# Reading a nanobody interface on an SRPBCC family protein

The target, an SRPBCC family protein from Actinomycetota: MRNVQQRSINASADRLGALLDRVSTADDRLWPTPSWPPLVLDAGLTPGSRGGHGPIRYSVAEYEPGRRLRFSFDPELGLDGHHELVITAEGSDRSRLTHTIIGTTRGRMKILWPLLIRWLHEALMQDLFDNAERAATGRLSRRPARWSVWVRLLRRVRSARRRAPEAAFNGAALRAQPASGSAEPDDVSSRAEPRSLC

The starting binder, a 121-residue nanobody: EVQLVESGGGLVQPGGSLRLSCAASGRTSGFLAVGWFRQAPGKGRELVASILYDIDSTYYPDSVEGRFTISRDNAKRMVYLQMNSLRAEDTAVYYCAAAGLGESGELEIYWGQGTQVTVSS

Predicted starting complex, target first:
């Protein structure tokens, strides 16, 4: 599968690059918290750093300061591949921020990705792009109201799960009931135990 | 327990229309999204439409965009798939599916039994 979300912003590539380099730090202006789970990495943007956002786990595979940040998905997610943020200049005062996922879904992810997780991912990316535009230009040219409903859905999932502290929301609550830890392709003609990877 | 029951499948000519229905019973208060998947012989299930349960935000893959429409009636606990301009490649078993919160607050997937759609001259 391939998912591409992008936005052209009236700001230089250097300005967007400065925002990219602050991802996962205390000065992260891109990741759309508190409405979404924060991006947390155990060694910052250093290759090999591990973490993710909420139940979505990955590690830093490649980092080109000011230009590109690539993550490899944790093999246990049922999504084999990577995702990346890339900044492309479109002129001296215009650039494009692109997020790409390339990979193969396995098991329950074959169902959960298209049914729910893609919706959440695309909403998160639009909120991230809104943050980038606001931080880089001081204004937003888009209407953001549709994405607030996605935040409410995420909050409902979190609020219904009270078994563990705040760390569980970043991992366990949205992974909810991994059946046997299986990553096998699922028989889609039978009833499947739900698992959350968002 | 949540149950989903599809109906409305059948035989139709190319260019024709069908409307599928999905009746939900049991605890539906935890539903987050509902969608329609299809499975052609020898192929995996693929999404053809989805809708967020609390609002009418919808999604369609390119293969059915403009031809298929998902809708819901929350009072009747029904989800519908209107299929227009049907093609032979739309021949499949169509499944209603829901992602929702179970009794323990865990994220669950619920499936219907499927309904056959056959598009043939």

The site is largely helical and hydrophobic. It includes target I111, L112, P114, L115, L116, R118 and W119, along with W150, L153 and V157 further down the chain. The nanobody meets it with all three CDR loops and with framework residues F37, L47 and W111. Numbering runs sequentially along each chain and follows no antibody scheme.

All structures and binding changes here come from computer prediction, not laboratory measurement. Each variant is built from and compared with the parent sequence, the best design up to that point.

## CDR1 and the target's leucines

What does L32T do to a leucine that packs against target L116, L153 and V157? Predicted binding is much weaker. The binder shifts, and T32 rests on target W150 instead. Threonine is shorter and more polar, so it probably cannot span the same hydrophobic surface.

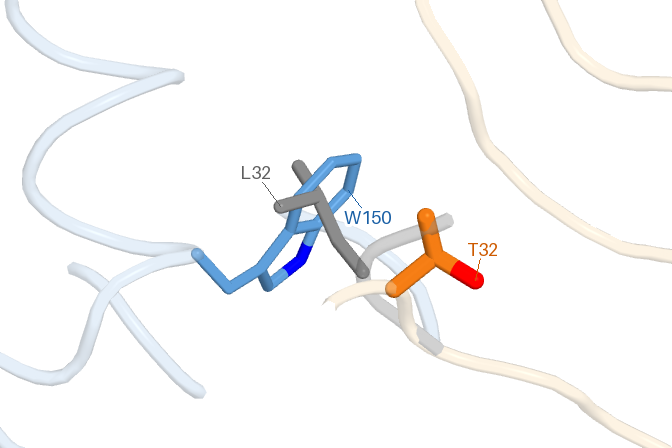
L32T beside target W150, with the old binder laid onto the new pose, the old side chain gray, the new one orange and the target blue. These views use one predicted model apiece and draw its polar contacts as dashes; the discussion ignores those that don't recur across predictions.

How does L32R fare against the same target L116, L153 and V157? It gives weaker predicted binding, though the loss is smaller than with threonine. In a shifted pose, R32 packs on target L116 and L154. Its long carbon stem may partly stand in for leucine, while its charged tip suits this surface poorly.

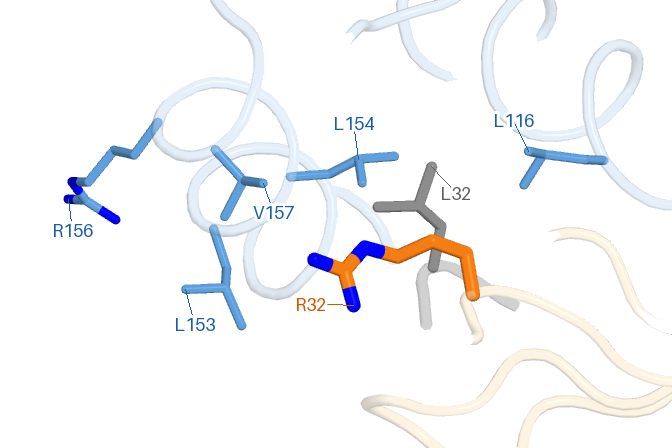
L32R with target L116, L153, L154, R156 and V157.

## The CDR2 and CDR3 side chains

What happens with L52I/A99F/L101I? In the parent sequence, L52 lies on target W119 and W150, A99 on L115 and L116, and L101 on V157. Predicted binding is far weaker, and the model finds no reliable placement for the binder. Phenylalanine may crowd the space alanine occupied, but either isoleucine could also be responsible.

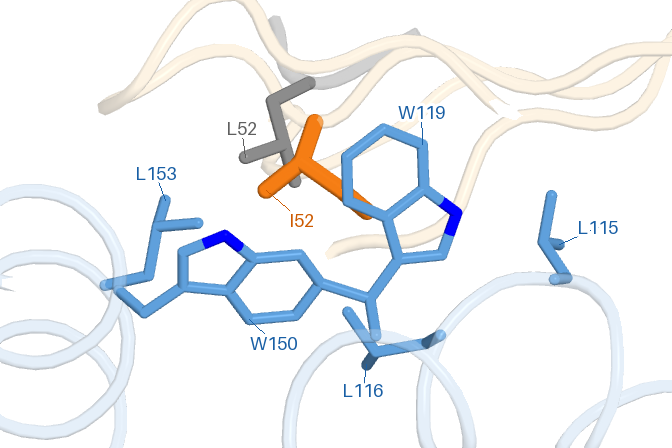
L52I near target L115, L116, W119, W150 and L153, with the variant laid onto the parent's pose.

What follows from E106L, where the CDR3 glutamate only grazes target R161? Predicted binding is about the same. The pose moves and L106 packs against that arginine. Trading a charge for a nonpolar contact seems to matter little at this edge of the site.

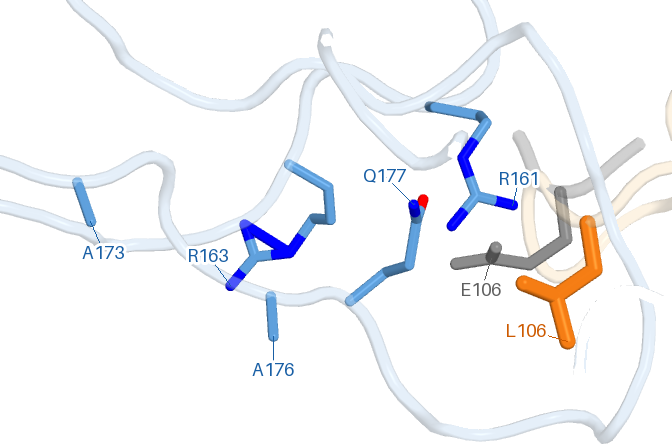
E106L with target R161, R163, A173, A176 and Q177.

How does the interface respond to D54W, at a CDR2 aspartate with no consistent target contact? There is little change in predicted binding. The binder shifts, but W54 only brushes target L153, so the large ring probably buries little surface.

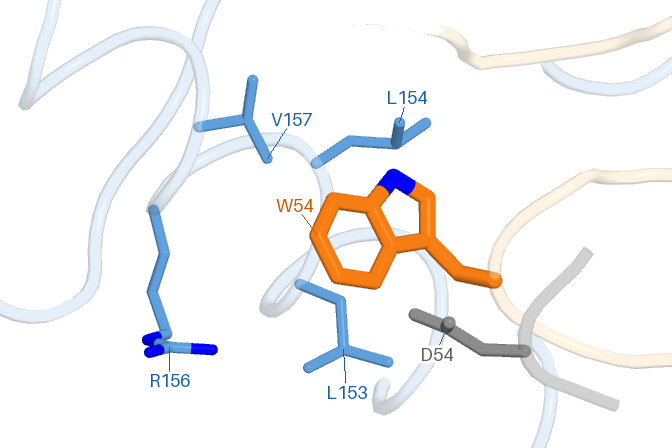
D54W with target L153, L154, R156 and V157.

What is the effect of L101Y on a leucine that rests against target V157? Predicted binding becomes weaker. Y101 keeps that contact and reaches target R158, but the pose changes and binder A99 loses its packing on target L115. The bulkier ring may gain an outer contact at the expense of a central one.

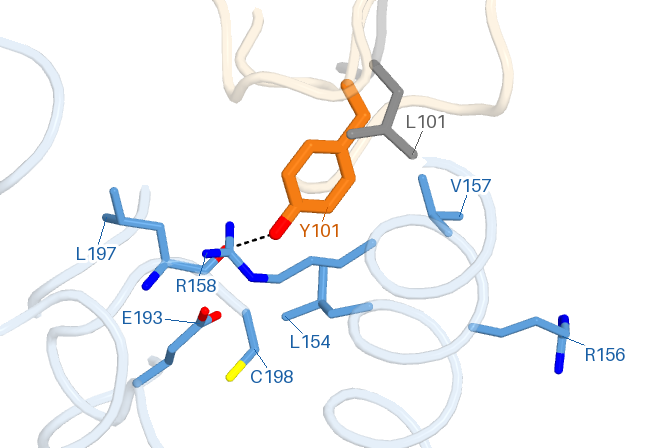
L101Y among target L154, R156, V157 and R158.

What comes of S29N/L32E/L107F? Binder S29 has no regular partner, L32 sits on target L116, L153 and V157, and L107 also packs on target L116. The combination has weaker predicted binding.

N29 stays unengaged, while E32 meets target W150 and L153. F107 packs on target L116, W150, P194 and R195 and forms a backbone hydrogen bond with P194. The shifted pose brings binder A33 onto target W150 and binder D54 against target S148 and the V149 backbone. However, binder Y59, A99 and I109 lose their packing on target W119, L116 and I111, respectively. The new contacts apparently do not repay those losses. A charge at position 32 is a plausible culprit, though it is not tested alone here.

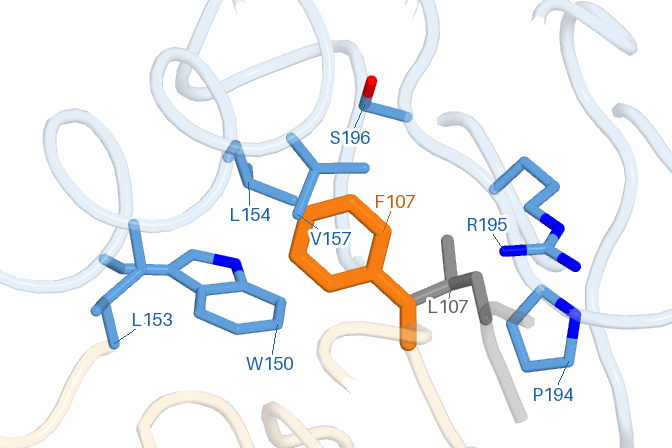
L107F with target W150, L153, L154, V157, P194, R195 and S196.

## The rim of the interface

What does D54A make of the aspartate that lacks a lasting target contact? Predicted binding is essentially unchanged. A54 skims target L153 in a shifted pose, and binder A99 loses its contact with target L116. Since tryptophan gives a similar result, position 54 appears tolerant of very different sizes.

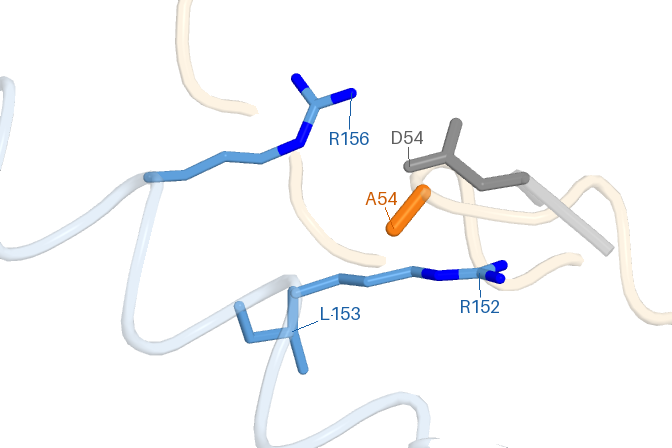
D54A with target R152, L153 and R156.

How does Y110R affect a CDR3 position that lightly touches target R191? The variant matches the parent sequence closely in predicted binding. R110 finds no stable partner, while a shift brings binder A33 onto target L116. The tyrosine's faint contact probably contributes little.

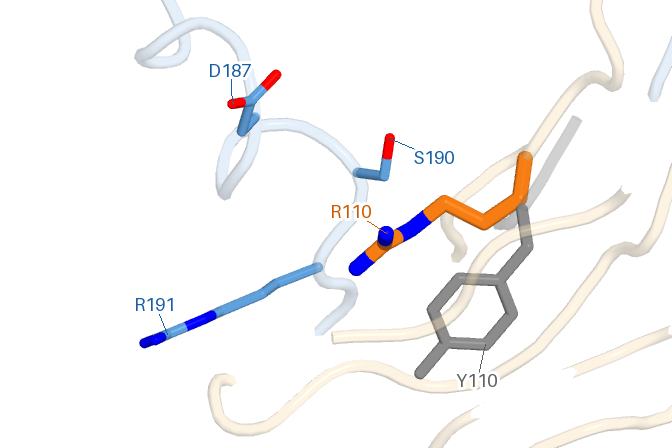
Y110R with target D187, S190 and R191.

What happens to CDR2 with I51T/L52F/D54F? Neither I51 nor D54 steadily contacts the target, whereas L52 packs on target W119 and W150. Predicted binding stays about level. T51 remains out of contact, F52 lies on target L116 and W150, and F54 on V149 and L153. As the pose adjusts, binder A33 gains target L116 and binder I55 gains target W147. Position 52 no longer packs on target W119, which may offset the added hydrophobic contacts.

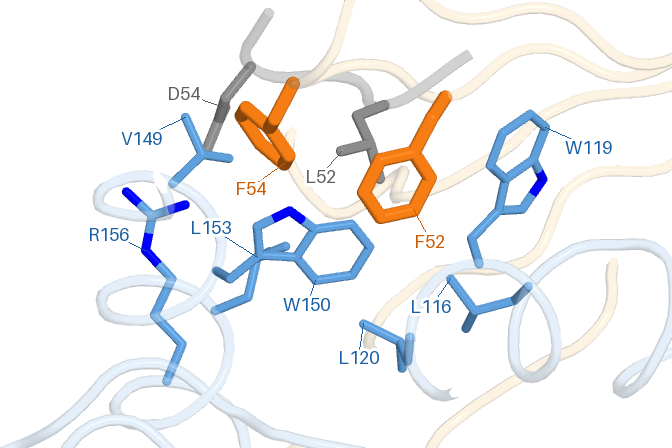
L52F and D54F among target L116, W119, L120, V149, W150, L153 and R156.

## Around target L115 and L116

What is the result of G35N/T58L/G105E? The original residues make only glancing contacts: G35 with target L115, T58 with W119, and G105 with A160 and R161. Predicted binding is much weaker, with no dependable pose. Replacing a glycine can cost both space and backbone freedom, but the three substitutions cannot be separated here.

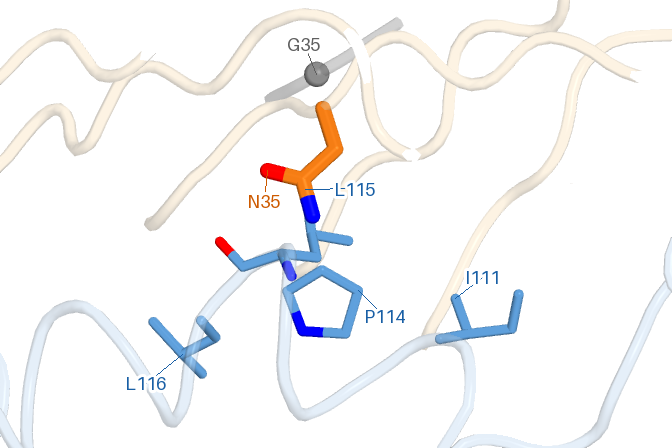
G35N near target I111, P114, L115 and L116, with the variant laid onto the parent's pose.

What does L107S mean for a CDR3 leucine that leans on target L116? The variant is far weaker in predicted binding, and the model cannot settle on how it docks. Small, polar serine probably leaves the target leucine poorly covered. As a lone substitution, this points to L107 as an important support.

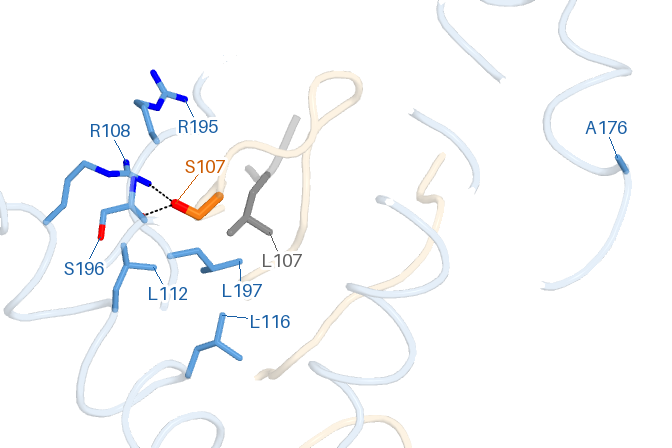
L107S with target R108, L112, L116, A176, R195, S196 and L197.

How does G30S/A97L/L101H compare with the parent sequence? Binder G30 has no consistent partner, A97 just reaches target L115, and L101 packs on target V157. Much weaker binding is predicted, and no convincing pose emerges. Leucine might crowd target L115, or histidine might be too polar for V157, but the cause remains unresolved.

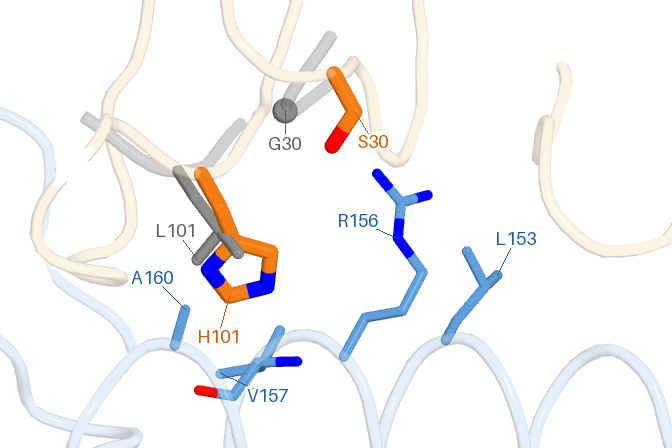
L101H and G30S with target L153, R156, V157 and A160, the variant laid onto the parent's pose.

What about G35D alone, at the glycine that grazes target L115? Predicted binding again becomes far weaker, and the binder has no trustworthy placement. Together with the asparagine-containing variant, this suggests there is little room for a larger, polar side chain beside that leucine. A residue with hardly any contact can still matter by leaving space.

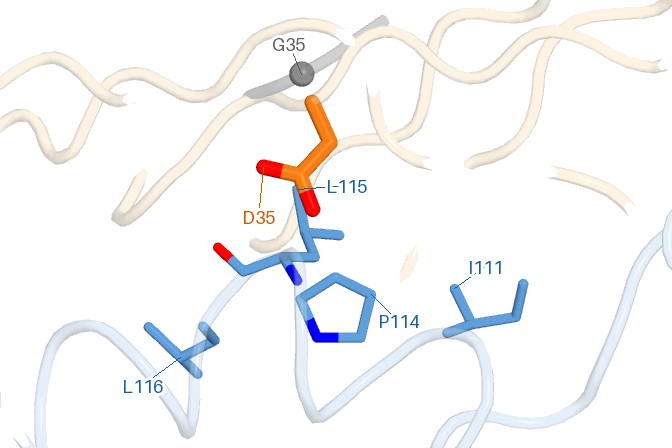
G35D near target I111, P114, L115 and L116, with the variant laid onto the parent's pose.

What does L52F/D54A/A99V bring? L52 starts on target W119 and W150, D54 has no steady partner, and A99 packs on target L115 and L116. Predicted binding is stronger, and this variant becomes the parent sequence, the first substitutions to be carried forward.

In the shifted pose, F52 spans target L116, W119 and W150, A54 packs on W150, and V99 meets L112 and L115. Binder G105 also gains a backbone hydrogen bond with target R158. Phenylalanine may suit the tryptophans, while valine may fill space beside the leucines without crowding them. D54A alone changes little, and L52F brings no gain alongside I51T/D54F, so no single substitution can be given the credit.

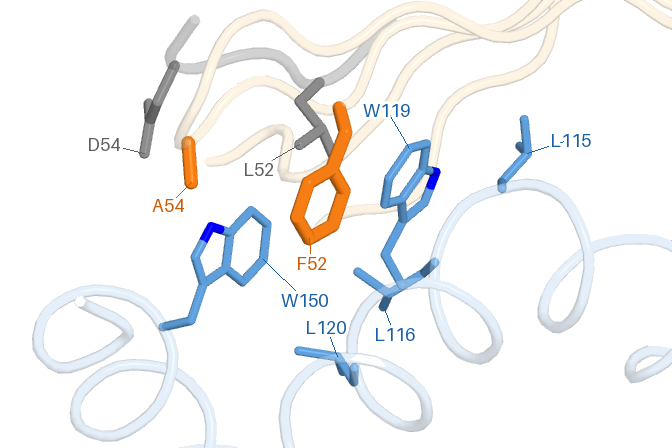
L52F and D54A with target L115, L116, W119, L120 and W150, the old binder laid onto the new pose.

What does A33G do in this new parent sequence, where the CDR1 alanine packs against target L115? It makes predicted binding stronger and is kept. G33 only grazes that leucine, the pose shifts, and the hydrogen bond from binder G105 to target R158 disappears. These contacts do not explain the gain, although extra room or backbone flexibility might let neighboring residues settle better.

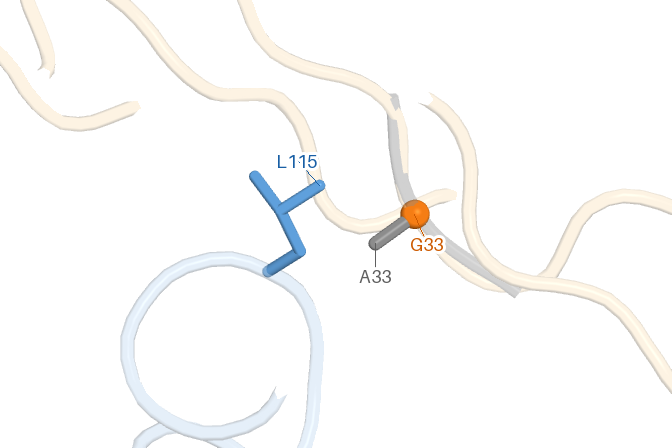
A33G beside target L115, with the old binder laid onto the new pose.

## What this target wants from a binder

The best design overall carries A33G/L52F/D54A/A99V: EVQLVESGGGLVQPGGSLRLSCAASGRTSGFLGVGWFRQAPGKGRELVASIFYAIDSTYYPDSVEGRFTISRDNAKRMVYLQMNSLRAEDTAVYYCAAVGLGESGELEIYWGQGTQVTVSS

Its predicted binding is stronger than that of the starting nanobody, and its interface is modelled with moderate confidence.

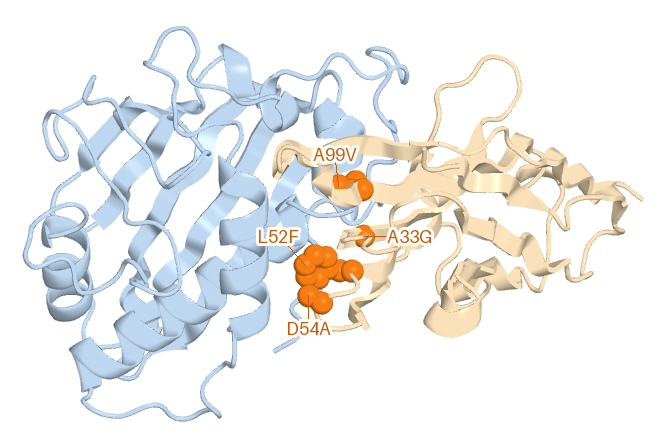
The whole final complex, with the target pale blue, the binder pale orange and the side chains that differ from the start as orange spheres.

The predictions favor close hydrophobic coverage of target I111 through W119, extending to W150 and V157. Binder L32 and L107 both pack on target L116, and L107 adds a backbone hydrogen bond to target R108. Binder L101 covers target V157. Leucine is the preferred residue among those tried at all three positions.

Aromatic F52 against target L116, W119 and W150, and compact V99 against target L112 and L115, are favored as a set with A54. The surrounding contacts are retained but untested: binder F37, I109 and W111 gather on target I111, while binder L47, S57 and Y59 meet target P114, W119 and R118, respectively.

Beside target L115, the predictions favor glycine at binder positions 33 and 35. Positions 54, 106 and 110 tolerate the single substitutions tried, with no clear gain. The changes to avoid are polar or charged residues at 32, serine at 107, aspartate at 35 and tyrosine at 101, along with added outer contacts that come at the cost of the central packing.